# Mutating a nanobody against a TetR/AcrR family regulator

The target is a TetR/AcrR family transcriptional regulator from Dermacoccaceae.

Target sequence: MRHARQYLAAGTSAAVPDVGVVLVTERTEKGELDSARARLLEAARDAFADKGFFGTTTRDISAAAGMSPAAVYVHHRSKEAMLYEISLTGHRDILQRIRAVPTKDPALALREMVRQFVLSHAEGHTTARVVNYELGALSAEHRAEIDGLRHEIQASFRDLIAAGARAGVFGCDDIGMTANAIMGMGIDVARWYHDPSAGSGRRGGSWSPGQVAEHHARMALHMVSAH

Starting nanobody, numbered sequentially along the chain: QVQLVESGGGLVQAGGSLRLSCAASGSLKDFLFVGWYRQAPGKQRELVAAINIRGRTNYADSVKGRFTLSRDNAKNTVYLQMNSLKPEDTAVYYCNVISGPEYWGQGTQVTVSS

Structure prediction before any mutation:
Amino acid sequence: MRHARQYLAAGTSAAVPDVGVVLVTERTEKGELDSARARLLEAARDAFADKGFFGTTTRDISAAAGMSPAAVYVHHRSKEAMLYEISLTGHRDILQRIRAVPTKDPALALREMVRQFVLSHAEGHTTARVVNYELGALSAEHRAEIDGLRHEIQASFRDLIAAGARAGVFGCDDIGMTANAIMGMGIDVARWYHDPSAGSGRRGGSWSPGQVAEHHARMALHMVSAH
Amino acid sequence: QVQLVESGGGLVQAGGSLRLSCAASGSLKDFLFVGWYRQAPGKQRELVAAINIRGRTNYADSVKGRFTLSRDNAKNTVYLQMNSLKPEDTAVYYCNVISGPEYWGQGTQVTVSS
Repeated sequence: MRHARQYLAAGTSAAVPDVGVVLVTERTEKGELDSARARLLEAARDAFADKGFFGTTTRDISAAAGMSPAAVYVHHRSKEAMLYEISLTGHRDILQRIRAVPTKDPALALREMVRQFVLSHAEGHTTARVVNYELGALSAEHRAEIDGLRHEIQASFRDLIAAGARAGVFGCDDIGMTANAIMGMGIDVARWYHDPSAGSGRRGGSWSPGQVAEHHARMALHMVSAH
Repeated sequence: QVQLVESGGGLVQAGGSLRLSCAASGSLKDFLFVGWYRQAPGKQRELVAAINIRGRTNYADSVKGRFTLSRDNAKNTVYLQMNSLKPEDTAVYYCNVISGPEYWGQGTQVTVSS
């Protein structure tokens, strides 16, 4: 945090750290608390993506974040609460990306919607692995909320393909299954994109996130052009 | 790097015909989707005609029976034959190609005088 510039401009007294600057200390303490909370979430995300939810302890998370085990519970109610927040944020981010795509022209929209969906899974593959593969560890109440968001994401693809079919732009026999296939291929990118042995080739020949997204958009357009 | 070059626009009397061409240069794998769009002054761009990789065509209701879209894959070129032109067809016409990446031409003016 670089609030020291404001301090230096406002006060000539930099001698006594924490006591004489209550207002600035209060803002700084809130900023540090938010930063600590964010570091714990990142550590949890990385550990869940690497070892799974059940293979990760709160001690693993606190150690990775440079904090004591007790500090986890200052910021988060439980390990499951951290998974829920990661999942909620991740699904909301994907839905926002998808909904930002203009849908007036179905072929242009499908291309861009698939691009954005796949980019999120390639560029954010660590988060994407957690939000797609650790669902079983959520509480029933949290799982139901996340399932609602997953349904909205699927509906965005399904409704677009249906609109293109009604307009005569797409020739697609089963809209629901086609939408699921497109999404399934895009989700699986999170599994293999970070793994050199899984088909992305050598590091020097690896596909960029943009190359993967572009290829998946091409496949999706073929799939909706069955006739 | 793909570039689209449109040609064939111009001034024509109502009832006349024009043929627009959109030629692709560079390495283009497929014409997965080809769309001709038009934009009249003060209006939003609209899809006029489209053809997919299977040859399925789709036309705006306002041009059905008058416009015909075709393609020549050997020449990487698509054509829009516009017959029985009306003053309301006056617009800038844009070629759009999706081959994975999305490409647009610079536009060609069509003006139909009464």

All structures here, and all verdicts on whether binding rises, falls or holds, are computed rather than measured.

## Round 1: N58P

The binder's N58, in CDR2, rests against target G168. What is the predicted effect of N58P on binding?

Negative, and strongly so. No reliable complex emerges, perhaps because proline distorts the local backbone. The starting nanobody remains the parent sequence.

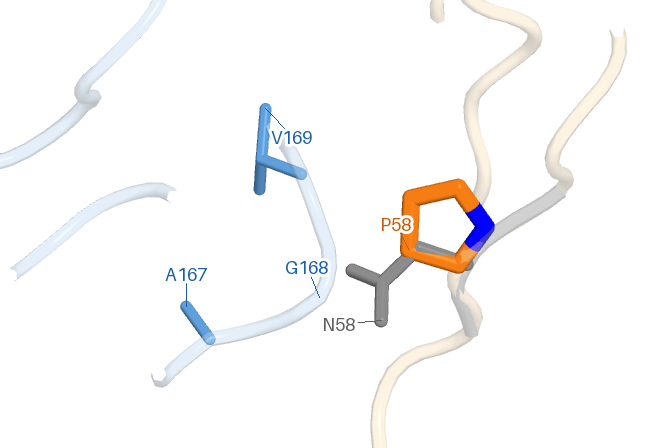
N58P overlaid on the parent's pose, with the old side chain gray, the new one orange and target A167, G168 and V169 blue. Only one of the repeated predictions is pictured each time, with dashes for its possible hydrogen bonds; the discussion ignores those that don't recur across predictions.

## Round 2: I98W

In CDR3, I98 touches target A107 and L108. How does I98W alter recognition of the target?

Predicted recognition worsens sharply. The binder has no convincing placement, suggesting that tryptophan is too bulky here.

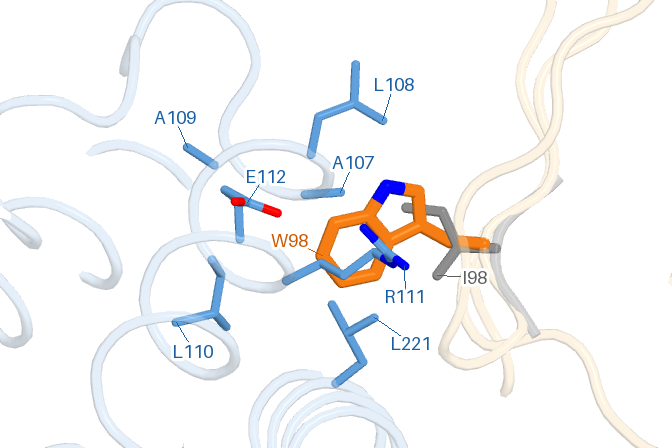
I98W overlaid on the parent's pose, near target A107, L108 and R111.

## Round 3: L32E

L32, in CDR1, lies against target R218, L221 and H222. In which direction does L32E shift affinity?

Downward; predicted affinity drops steeply, and the binding mode becomes uncertain. Burying a charge beside target L221 probably costs more than the nearby arginine can repay.

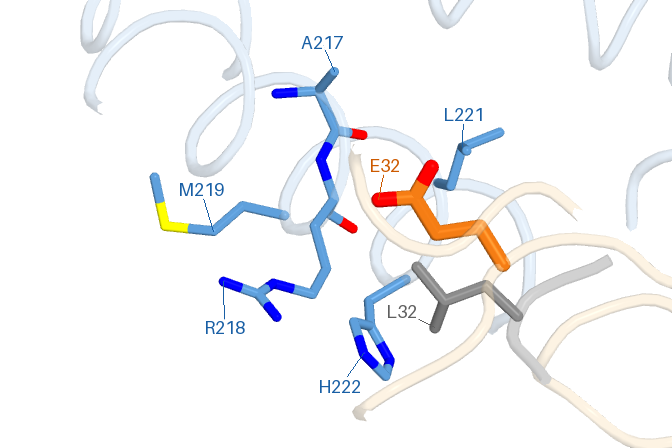
L32E overlaid on the parent's pose, near target R218, L221 and H222.

## Round 4: E102M

CDR3's E102 touches target L108 and R111, forming a salt bridge with the latter. Would E102M make a stronger or weaker candidate?

Stronger, according to the prediction, so it joins the parent sequence. Methionine gives up the salt bridge but still touches both residues, and binder N52 gains a hydrogen bond to the backbone of target H227. A flexible nonpolar chain may better suit the leucine and the arginine's hydrocarbon stem.

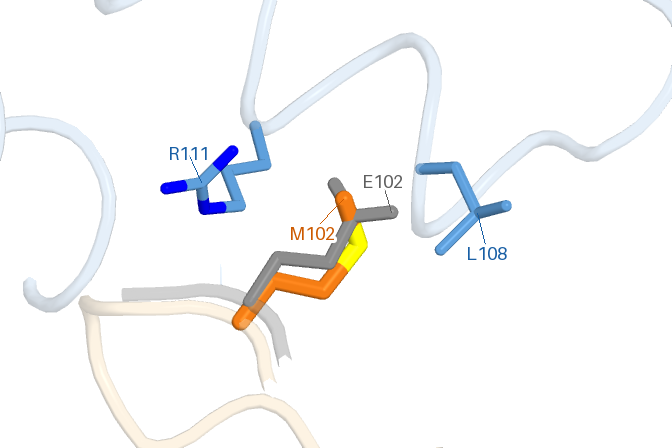
E102M beside target L108 and R111.

## Round 5: S99G

CDR3's S99 makes a backbone hydrogen bond to target R218. Agree or disagree: does S99G bind better than the parent sequence?

Agree; it is predicted to bind better and is carried forward. Glycine only grazes target R218 and L221, and binder I98 loses contact with L221. These losses do not explain the gain, though glycine may relieve strain in the loop.

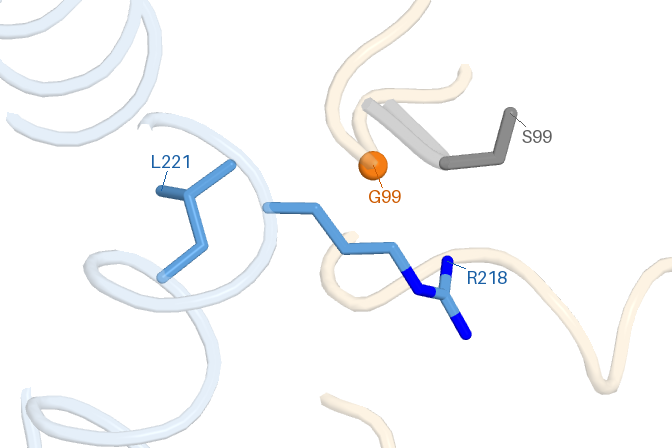
S99G beside target R218 and L221.

## Round 6: N58H

Binder N58 now touches target G168 and V169. What is the effect of N58H on binding?

Neutral, as computed, so asparagine stays. Histidine retains the V169 contact and hydrogen-bonds to the backbone of target A167 instead of resting on G168, apparently an even trade.

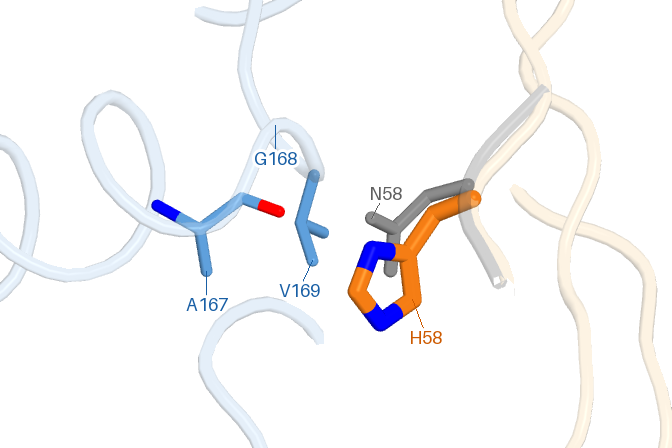
N58H beside target A167, G168 and V169.

## Round 7: R54W

CDR2's R54 hydrogen-bonds to the backbone of target S225 and lies along A226 and H227. How does R54W alter recognition?

Modelled recognition becomes far worse. Tryptophan keeps those contacts and also leans on S225, but binder N52 and R56 lose their hydrogen bonds to target H227. The rigid ring may disrupt this polar network.

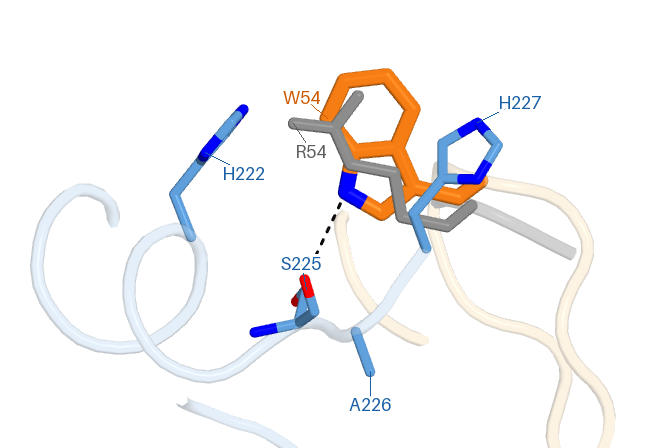
R54W beside target S225, A226 and H227.

## Round 8: L32F

Binder L32 still meets target R218, L221 and H222. Which way does L32F move affinity?

Downward, by a wide predicted margin. No dependable pose is found. Phenylalanine preserves the nonpolar character, so its size or shape is the likely problem.

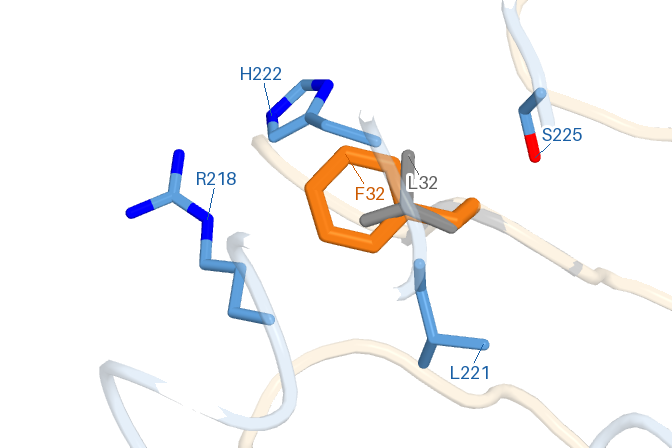
L32F beside target R218, L221 and H222.

## Round 9: R56S

CDR2's R56 hydrogen-bonds to the target's G168 backbone and to H227, which it also rests against. Is R56S a stronger or weaker candidate?

Weaker, the prediction suggests. Serine makes no lasting target contact, probably for lack of reach. Binder N58 also trades its contact with target V169 for a hydrogen bond to the A167 backbone.

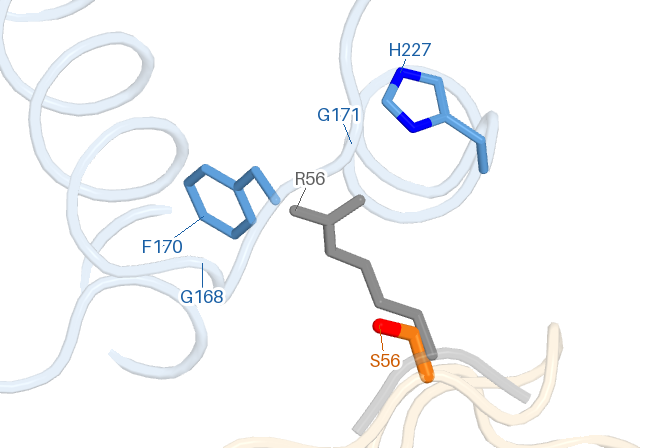
R56S beside target G168 and H227.

## Round 10: F33V

CDR1's F33 nestles among target A107, V169, F170 and L221. Would you agree that F33V binds better than the parent sequence?

Disagree; predicted binding is much worse. The complex is poorly defined, plausibly because valine cannot fill this hydrophobic pocket.

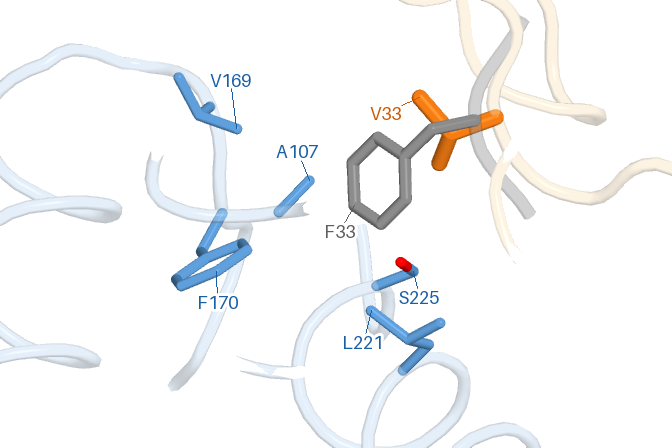
F33V overlaid on the parent's pose, near target A107, V169, F170 and L221.

## Round 11: F33W

F33W enlarges the binder's ring among the same target residues, A107, V169, F170 and L221. What is its effect on binding?

Strongly negative in the prediction, with no trustworthy pose. Taken with the valine result, this suggests a pocket closely matched to phenylalanine.

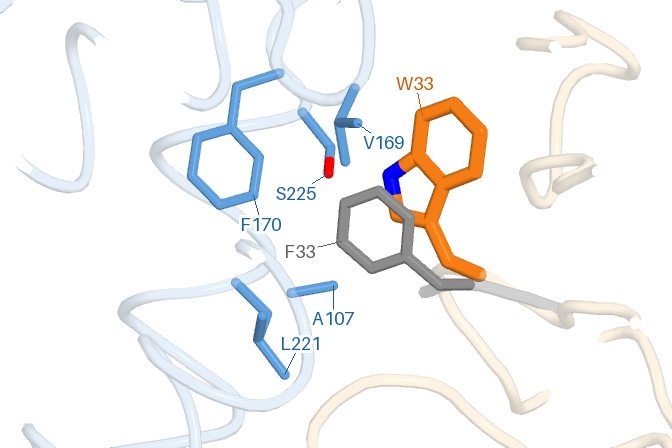
F33W overlaid on the parent's pose, near target A107, V169, F170 and L221.

## Round 12: I98R

Binder I98 now contacts target A107, L108 and R111. What does I98R do to recognition?

Computed recognition deteriorates severely, leaving the binder's position unresolved. Arginine probably brings too much length to this patch, along with a like charge beside R111.

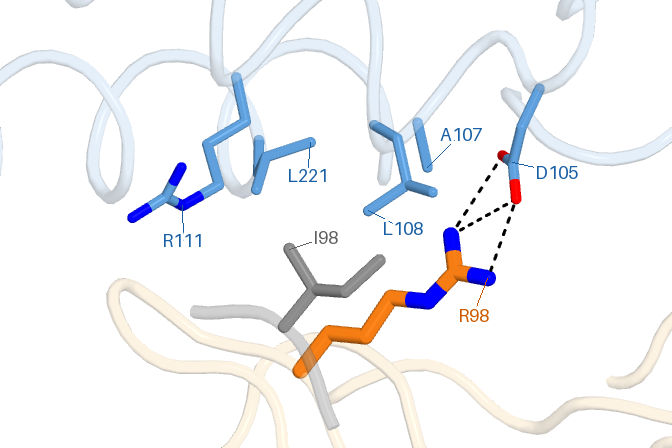
I98R beside target A107, L108 and R111.

## Round 13: N58R

Binder N58 sits on target G168 and V169. In which direction does N58R shift affinity?

Downward; affinity is expected to drop. Arginine touches V169 and bonds to the target's A167 backbone, as histidine does, and binder Y37 gains a hydrogen bond to target D105. However, binder N52 and R56 lose their bonds to target H227, and binder R45 loses its backbone bond to target K104. The longer side chain may nudge the binder out of alignment.

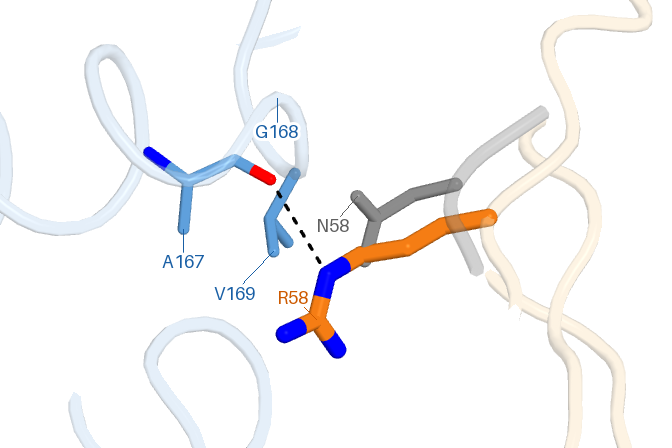
N58R beside target A167, G168 and V169.

## Round 14: L32P

L32P replaces the binder leucine that touches target R218, L221 and H222. Would this candidate be stronger or weaker?

Neither; it is predicted to be about equivalent and is not adopted. Proline keeps L221 and H222 but leaves R218. Binder Y37 and W104 lose contact with target D105 and L108 respectively, and binder R56 loses its hydrogen bond to target H227. A compact nonpolar ring may fit well enough to offset these losses.

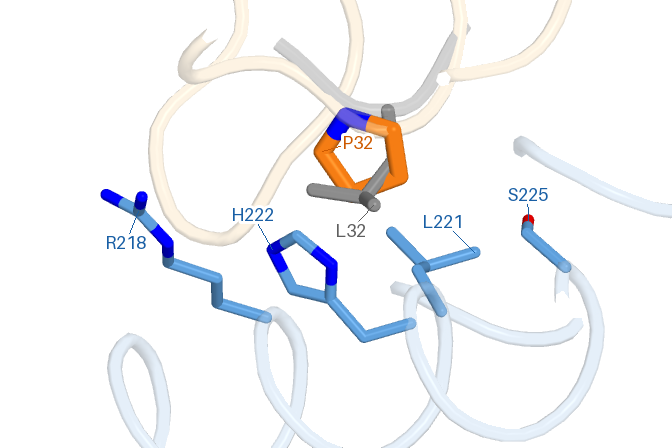
L32P beside target R218, L221 and H222.

## Round 15: P101I

CDR3's P101 leans on target E214. Suppose someone claims that P101I binds better than the parent sequence: do you agree?

Disagree; modelled binding is far worse, and no credible arrangement appears. Proline may hold a turn that isoleucine cannot maintain.

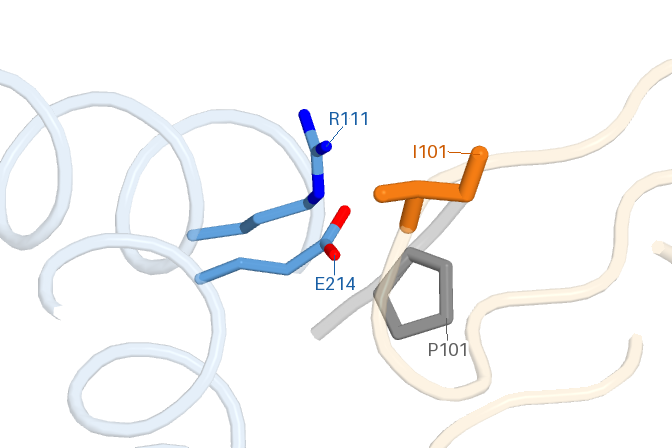
P101I overlaid on the parent's pose, near target R111 and E214.

## Round 16: N52L

CDR2's N52 hydrogen-bonds to the backbone of target H227. How does N52L affect binding?

Negatively, with a large predicted loss and no settled pose. Leucine is similar in size, but its side chain cannot hydrogen-bond, which likely matters here.

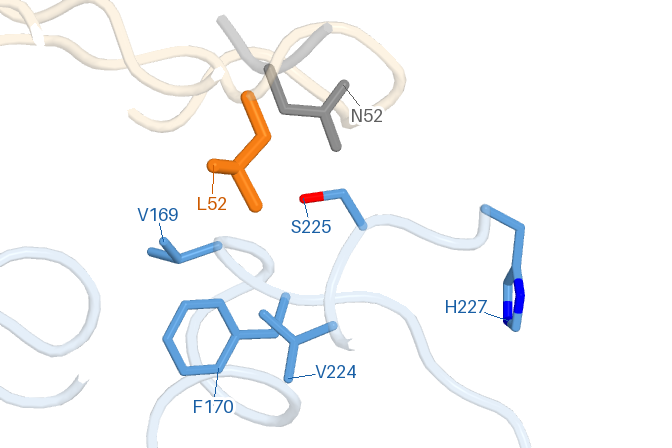
N52L overlaid on the parent's pose, near target F170, S225 and H227.

## Round 17: L32V

L32V shortens the binder side chain facing target R218, L221 and H222. How does it alter recognition?

Predicted recognition improves, and the mutation is kept. Valine holds on to L221 and H222 while releasing R218. Like proline, it is compact and nonpolar, but it may fit this helix with less constraint on the loop.

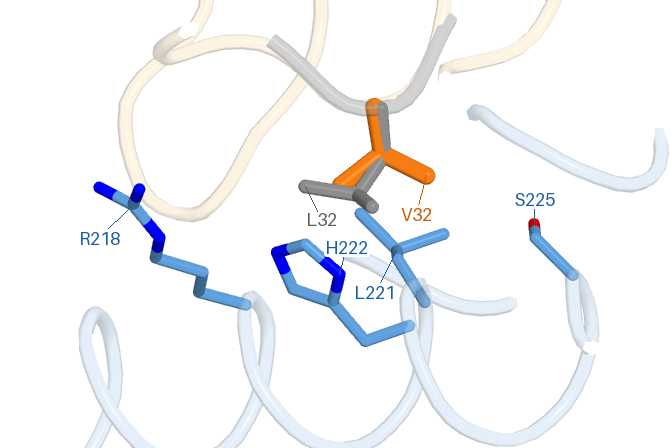
L32V beside target R218, L221 and H222.

## The resulting design

The best design is L32V+S99G+E102M, predicted to bind far better than the starting nanobody, with a confidently modelled interface.

Final sequence: QVQLVESGGGLVQAGGSLRLSCAASGSLKDFVFVGWYRQAPGKQRELVAAINIRGRTNYADSVKGRFTLSRDNAKNTVYLQMNSLKPEDTAVYYCNVIGGPMYWGQGTQVTVSS

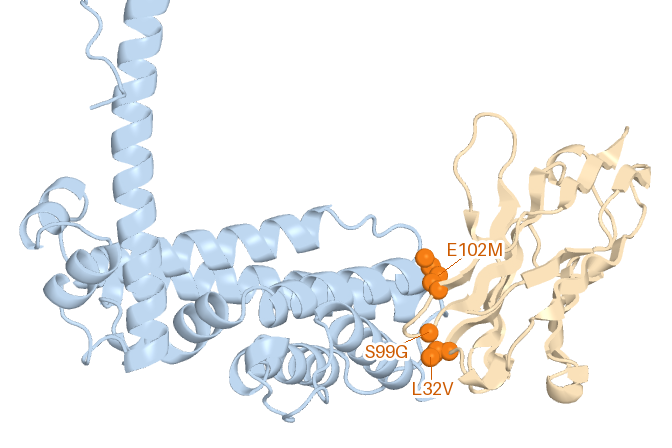
The final complex, with the target pale blue, the binder pale orange and the mutated side chains as orange spheres.

## What this target wants from a binder

The predictions favor a closely fitted hydrophobic core. Binder position 33 wants phenylalanine against target A107, V169, F170 and L221. Position 98 suits isoleucine against target A107, L108 and R111, and position 32 suits a compact nonpolar residue against target L221 and H222. Framework residues Y37 and W104, never mutated here, also cover target L108.

In CDR3, the predictions favor glycine at 99, proline at 101 beside target E214, and methionine at 102 beside target R111, even at the cost of a salt bridge. In CDR2, they favor polar N52, R54 and R56 for hydrogen bonds to the target's tail at S225 and H227, with asparagine or histidine at 58.

The changes to avoid, on these predictions, are charges or large rings at binder positions 32 and 98, resizing F33, proline or arginine at 58, and replacing the CDR2 side chains that hold the target's tail.